# Fitting a nanobody to a DUF1840 protein

This site on a DUF1840 domain-containing protein from Pseudomonadota poses a mixed chemical problem. Its strands present methionine, valine and phenylalanine, with arginines and aspartates close by. A binder has to cover the greasy surface while accommodating charges of both signs.

Target sequence: MMIVFRSEVGPDIMMFDEVAQHMMELMAKEKAGRGVVTVEQLPEAIARLKAAVAADRALHSESQSGDDGENQAPRVGTAQRALPLIELLEISLARQKPVLWGV

Starting nanobody (VHH): QVQLQESGGGLVQAGGSLRLSCAASGTIGIIILFGWYRQAPGKERELVAGITDRGATAYADSVKSRFTISRDNAKNTVYLQMNSLKPEDTAVYYCAAVTSSDPDRKYWGQGTQVTVSS

This is the structural model for those sequences.
């Protein structure tokens, strides 16, 4: 299943369901096929996603050696997939528009 | 009501290419999302690629760089260019669409068989 994060402003951000549900969890949203980040909720959602990206980068810096790839990079790359969504949320906050998915 | 009709499936040797098409007709409105799915015998249907009305795309990791989704809005048609085909790509391929007027409903085509021989 595919989830599209959409705002009246900015580009669509499309993710497969598994990645999208992880983004919802990071934003403290219910993992559902439909939802919204209201204008009032955008600052917290952005902050939470940015924190996750920062944490992911710290782990990558410390684990530069020795990983044989047994953990397929889905977890390692998940916070990096947040970057386009963060951009959409920031544009939406600046223009005072919510971000929705499942429509 | 939207009707979807796939075409372009068939038998192809490994390493070959096919281009699938799916034309939408009926009371269409705006199709905000087209998707290609596939189902191999004994497996669950899986999403292969999707494209929005604003041009954003996504691909399953198993087909990334080999498959390209595109759409022609004037014809309400979505395409899947499949290159470097492998026997593992053998499946029935289904077109799916979501409209702006009924975003909770997914419309499905009847499917087209793709068979990749070694």
């Amino acid at each position: 299943m595919m989830i599209v994060f959409r705002s009246e402003v900015g580009p669509d951000i499309m993710m497969f369901d598994e990645v999208a549900q992880h983004m919802m969890e990071l934003m403290a949203k219910e993992k559902a096929g439909r939802g919204v980040v209201t204008v009032e909720q955008l600052p917290e959602a952005i902050a939470r996603l940015k924190a996750a990206v920062a944490a992911d980068r710290a782990l990558h810096s410390e684990s530069q050696s020795g990983d044989d790839g047994e953990n397929q990079a889905p977890r390692v790359g998940t916070a990096q997939r947040a970057l386009p969504l963060i951009e959409l949320l920031e544009i939406s906050l600046a223009r005072q528009k919510p971000v929705l998915w499942g429509v | 009501q939207v009707q979807l009709q796939e075409s372009g499936g068939g038998l192809v040797q490994a390493g070959g290419s096919l281009r699938l098409s799916c034309a939408a007709s009926g009371t269409i409105g705006i199709i905000i999302l087209f998707g290609w799915y596939r189902q191999a015998p004994g497996k669950e249907r899986e999403l292969v690629a999707g494209i929005t009305d604003r041009g954003a795309t996504a691909y399953a990791d198993s087909v990334k760089s080999r498959f390209t989704i595109s759409r022609d809005n004037a014809k309400n048609t979505v395409y899947l260019q499949m290159n470097s085909l492998k026997p593992e790509d053998t499946a029935v391929y289904y077109c799916a669409a979501v409209t702006s007027s009924d975003p909770d409903r997914k419309y499905w085509g009847q499917g087209t068989q793709v068979t990749v021989s070694s």

All structures and binding effects here are computed, so experiments might tell a different story. Residues are numbered sequentially along each chain, not by an antibody scheme. Each step makes one binder mutation in the working design, the best so far, and is judged against it. Mutations are dropped unless stated otherwise.

## CDR1 and CDR2 along the target's strands and loops

Step 1. Binder Arg54 forms a salt bridge with target Asp12, hydrogen-bonds to the target's Ser7 backbone and lies against its like-charged Arg6. What does R54G do?

Prediction: Predicted affinity falls sharply, and no reliable binding arrangement emerges. Glycine cannot replace those side-chain interactions, which apparently outweigh any repulsion between the arginines.

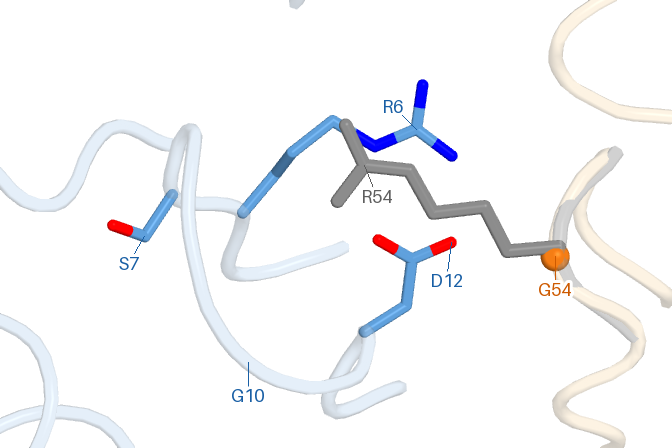
R54G laid onto the earlier pose, with the old side chain gray, the new residue orange and target Arg6, Ser7, Gly10 and Asp12 blue. These views use one predicted model apiece and draw its polar contacts as dashes; the discussion ignores those that don't recur across predictions.

Step 2. Binder Leu33 rests on target Met14. How does L33P fare?

Prediction: Predicted binding is stronger, and L33P joins the working design. Pro33 sits against target Met2 instead, while binder Ala60 leaves target Phe16. The compact ring may fit this nonpolar surface well and also restrain CDR1.

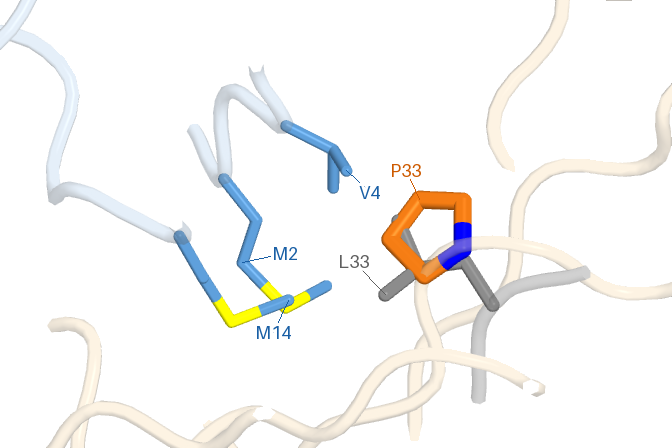
L33P with target Met2, Val4 and Met14.

Step 3. Binder Asp53 makes a salt bridge with target Arg6 but lies near the target's negative Asp12. What follows from D53N?

Prediction: The mutation is predicted to be harmful. Asn53 hydrogen-bonds to target Arg6, which binder Ile32 now also touches. The lost charge pair probably matters more than the relief from repulsion.

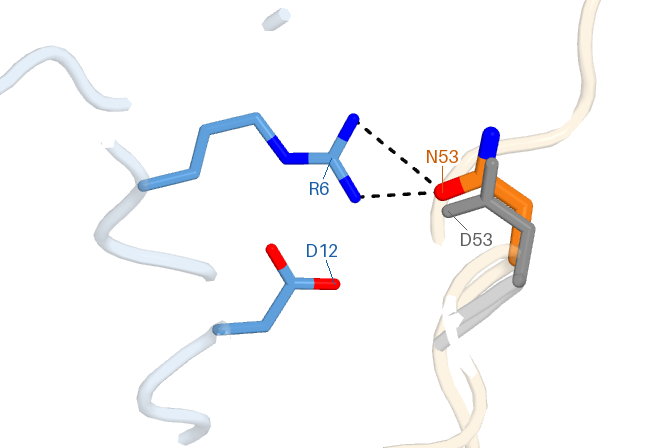
D53N with target Arg6 and Asp12.

Step 4. Binder Phe34 only grazes target Met2. What is the effect of F34L?

Prediction: There is a large predicted loss, and the complex becomes uncertain. Target contacts do not explain this. The ring may support CDR1 from within the nanobody.

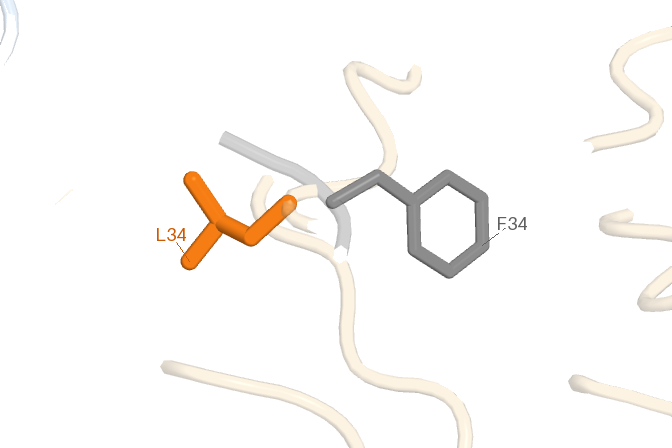
F34L, with no target residue near enough to draw.

Step 5. Binder Thr52 nestles against target Val4, Asp12 and Met14 and hydrogen-bonds to that aspartate. What happens with T52R?

Prediction: Predicted binding is much weaker, with no dependable placement on the target. Although arginine could pair with aspartate, it is probably too long for the space threonine fills.

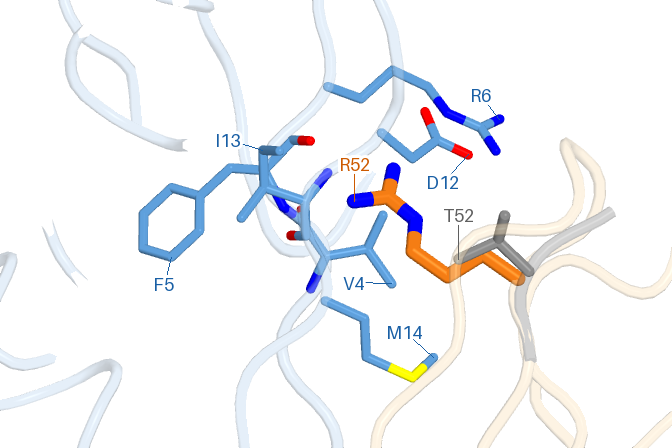
T52R laid onto the earlier pose, with target residues including Val4, Arg6, Asp12 and Met14.

## Around the target's Arg34, Met2 and Met14

Step 6. Binder Asp104, in CDR3, forms a salt bridge with target Arg34. How does D104S compare?

Prediction: Predicted affinity falls. Ser104 holds no lasting target contact, although binder Ala60 returns to target Phe16. A short, neutral hydroxyl seems a poor substitute for a carboxylate facing arginine.

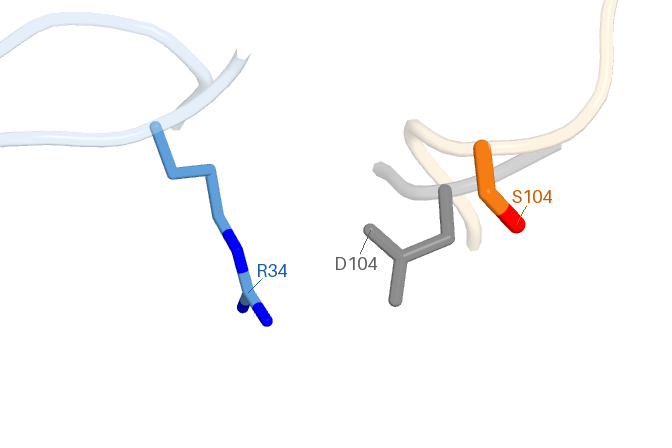
D104S with target Arg34.

Step 7. Binder Pro33 lies against target Met2. What does P33F bring?

Prediction: It is predicted to be strongly deleterious, and no convincing complex forms. With proline ahead of leucine and phenylalanine far behind proline, this position appears to favor compactness, backbone restraint or both.

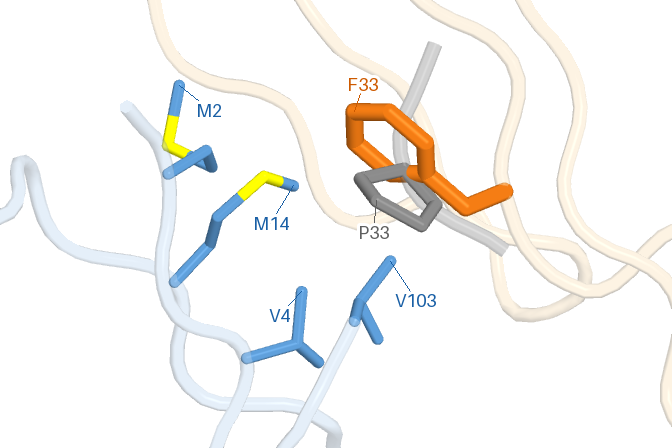
P33F with target Met2, Val4, Met14 and Val103.

Step 8. Binder Gly35 makes glancing contact with target Met2. What comes of G35N?

Prediction: The result is a predicted loss. Asn35 brushes target Met2 and Met14. Binder Pro33 loses target Met2, while binder Ala58 and Ala60 pick up target Met2 and Phe16, respectively. An amide beside methionines may give up water without finding a good hydrogen-bond partner.

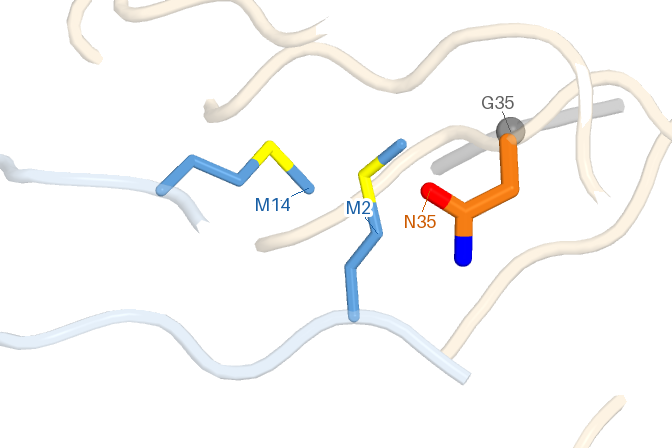
G35N with target Met2 and Met14.

Step 9. Binder Tyr59 skims target Phe16. How does the design respond to Y59R?

Prediction: Predicted binding is weaker. Arg59 skims the same ring, so the contacts offer no clear explanation. Tyrosine may better support the base of CDR2.

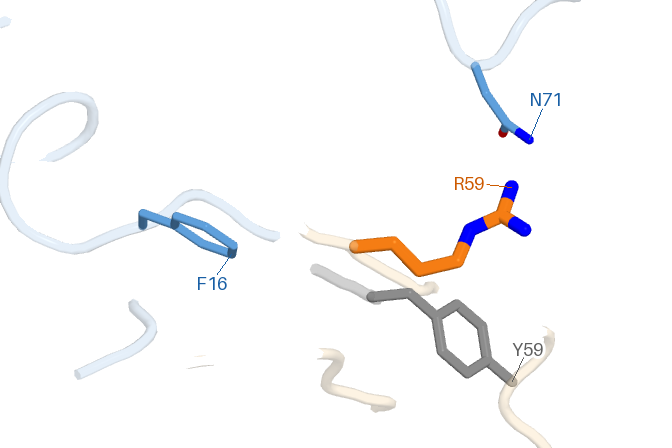
Y59R with target Phe16 and Asn71.

Step 10. Binder Asp104 pairs with the positive charge of target Arg34. What does D104N do?

Prediction: This mutation is predicted to be deleterious. Asn104 keeps roughly the shape of aspartate but finds no stable partner on the target. Together with D104S, this suggests that the charge itself matters.

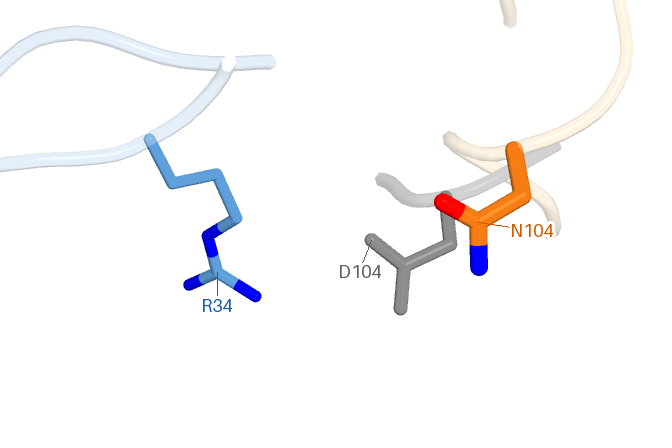
D104N with target Arg34.

Step 11. Binder Gly50 sits just within reach of target Met2 and Met14. What follows from G50D?

Prediction: Predicted affinity falls steeply, and the binder's placement becomes unreliable. Aspartate probably forces both bulk and an unpaired charge into a tight, nonpolar space.

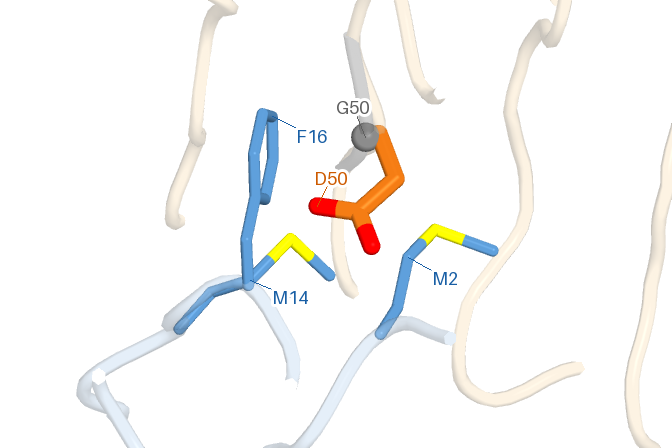
G50D laid onto the earlier pose, with target Met2, Met14 and Phe16.

Step 12. Binder Thr57 has only marginal contact with target Met14. How does T57I fare?

Prediction: It brings a predicted loss. Ile57 makes no persistent target contact, and binder Pro33 slips off target Met2. The added hydrocarbon seems to cover nothing useful and may disturb the fit indirectly.

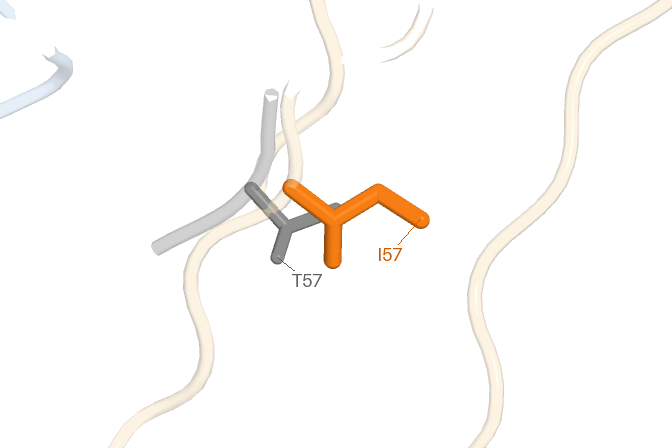
T57I, with no target residue close enough to show.

Step 13. Binder Gly35 lightly touches target Met2. What happens with G35T?

Prediction: The mutation is predicted to be roughly neutral, and Gly35 stays. Thr35 does not consistently reach the target. Binder Pro33, Ala58 and Ala60 change contacts just as with G35N, so those shifts alone cannot explain the earlier loss. Threonine may be tolerated because it keeps clear of the methionines.

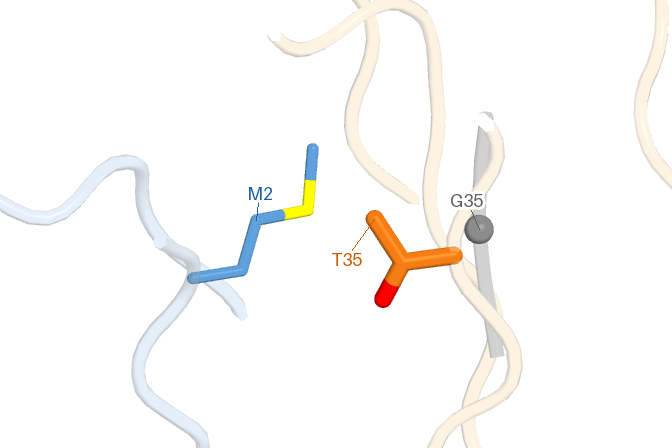
G35T with target Met2.

## The target's Asp12 loop and C terminus

Step 14. Binder Ala56, in CDR2, rests against target Asp12. What is the effect of A56F?

Prediction: Predicted affinity rises greatly, and A56F joins L33P in the working design. Phe56 covers target Pro11 as well as Asp12. Aromatic faces pair well with proline rings, which is a likely source of the gain.

The wider interface also shifts. Binder Ile32 gains target Val4 and Gly102, and binder Pro33 gains target Val4. Meanwhile, binder Leu47 leaves target Met2, and binder Ala58 leaves target Met14 and Phe16. This reseating may contribute too.

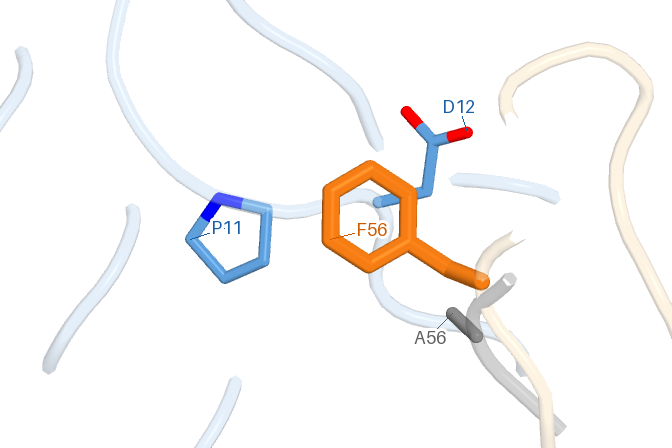
A56F with target Pro11 and Asp12.

Step 15. Binder Ile32, in CDR1, contacts target Val4, Gly102 and Val103. How does I32N compare?

Prediction: Predicted binding is about unchanged, so Ile32 stays. Asn32 keeps only target Val4. Binder Pro33 gains target Met14, and binder Ala96 gains target Met2. These contacts may offset losses elsewhere: binder Arg54 gives up its hydrogen bond to target Ser7 and its packing against target Asp12, and binder Lys106 leaves target Met1.

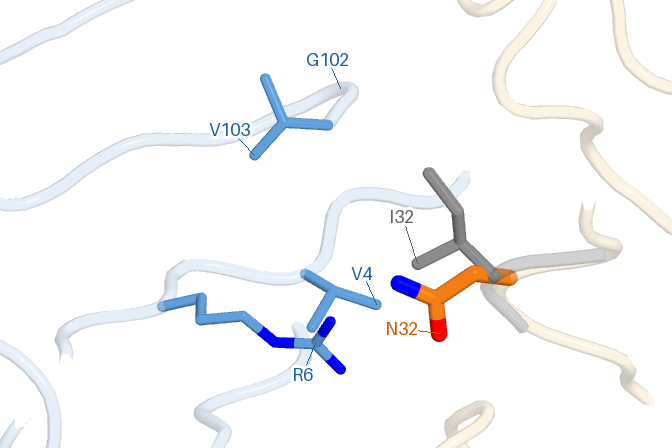
I32N with target Val4, Arg6, Gly102 and Val103.

Step 16. Binder Ile32 spans target Val4, Gly102 and Val103. What comes of I32G?

Prediction: The predicted loss is large. Gly32 has no lasting hold on the target, and binder Lys106 loses target Met2, though binder Pro103 reaches target Gly102. Since asparagine is tolerated, the need may be for a side chain that reaches target Val4. Glycine may also loosen the loop.

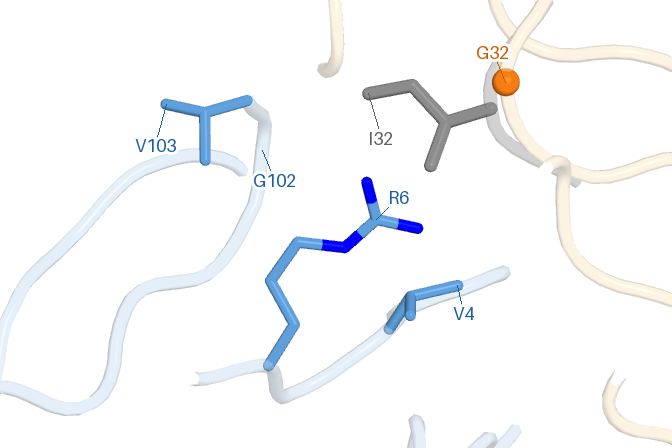
I32G with target Val4, Arg6, Gly102 and Val103.

Step 17. Binder Phe56 lies across target Pro11 and Asp12. What does F56R do?

Prediction: Predicted binding is far weaker. Arg56 touches target Asp12 without forming a salt bridge, and the contact with target Pro11 is gone. Alanine and arginine both miss that proline, supporting the inference that covering it is valuable.

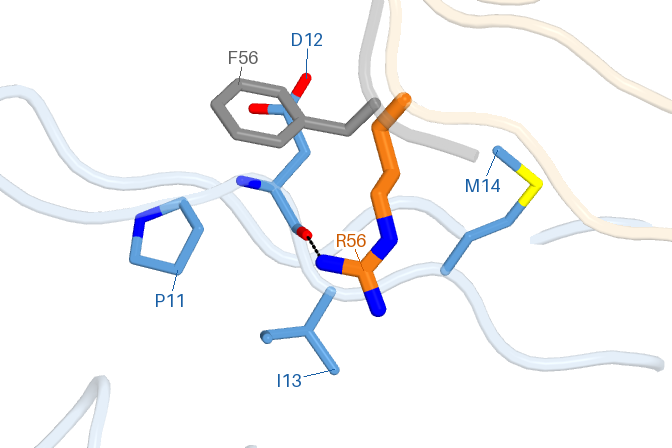
F56R with target Pro11, Asp12, Ile13 and Met14.

## CDR3 and the target's N terminus

Step 18. Binder Val98 presses against target Met2. What follows from V98M?

Prediction: The mutation is predicted to be very harmful. Met98 still meets target Met2, but binder Ile32 loses target Gly102. That change hardly explains so large an effect. Short, branched valine may brace the loops better than flexible methionine.

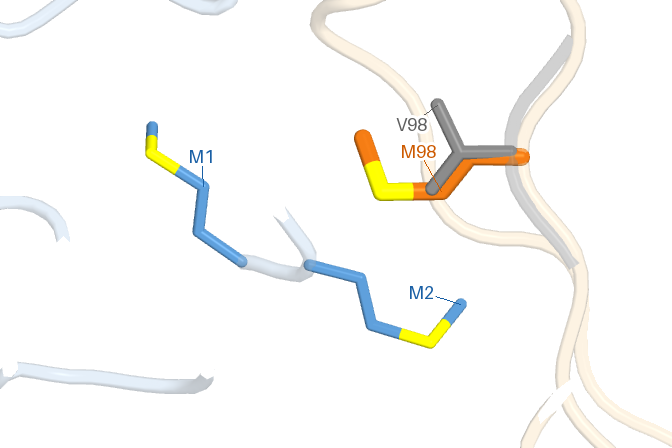
V98M with target Met1 and Met2.

Step 19. Binder Lys106 runs along target Met1 and Met2 and forms a salt bridge with target Asp17. How does K106L fare?

Prediction: Predicted affinity falls. Leu106 retains only target Met2. Lysine probably suits this spot because its hydrocarbon stem lies against the methionines while its charged tip reaches the aspartate.

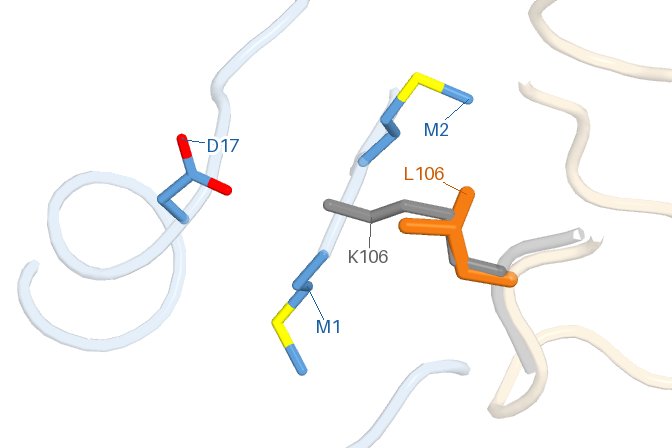
K106L with target Met1, Met2 and Asp17.

## The whole interface

The best design overall comes from step 14 and carries L33P and A56F. Its predicted binding is much stronger than that of the starting nanobody, and its interface is modelled with confidence.

Final design: QVQLQESGGGLVQAGGSLRLSCAASGTIGIIIPFGWYRQAPGKERELVAGITDRGFTAYADSVKSRFTISRDNAKNTVYLQMNSLKPEDTAVYYCAAVTSSDPDRKYWGQGTQVTVSS

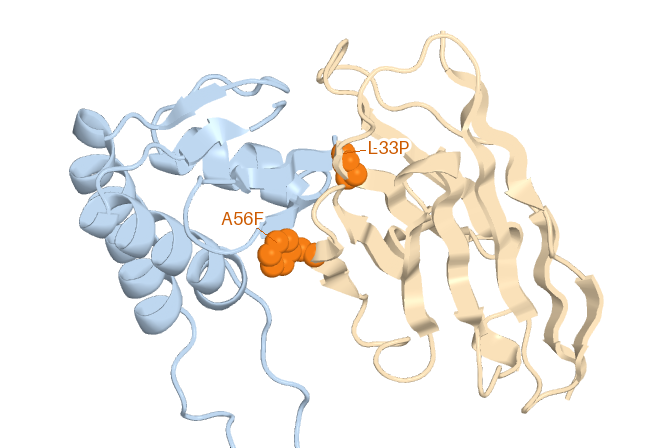
The final complex, with the target pale blue, the binder pale orange and the side chains changed by L33P and A56F as orange spheres.

In the binder's CDR2, the predictions favor small Thr52 against target Val4, Asp12 and Met14, negative Asp53 facing target Arg6, and positive Arg54 facing target Asp12. The largest predicted gain comes from an aromatic ring at binder position 56, over target Pro11.

Along the target's Met2 and Val4, they favor compact Pro33 and Val98 on the binder, plus a side chain at position 32, where isoleucine and asparagine both serve. Binder Lys106 supplies a positive charge for target Asp17. Aspartate is preferred at binder position 104, though that comparison precedes A56F. In the final model it hydrogen-bonds to the target's Gly33 backbone, while binder Ser100 and Pro103 engage target Arg34.

The predictions also favor keeping binder Phe34, Thr57 and Tyr59, despite their scant target contact. They argue against glycine at binder positions 32 and 54, larger side chains at 33 and 98, asparagine at 35, aspartate at 50, and arginine at 52 or 56, even with a target aspartate close by.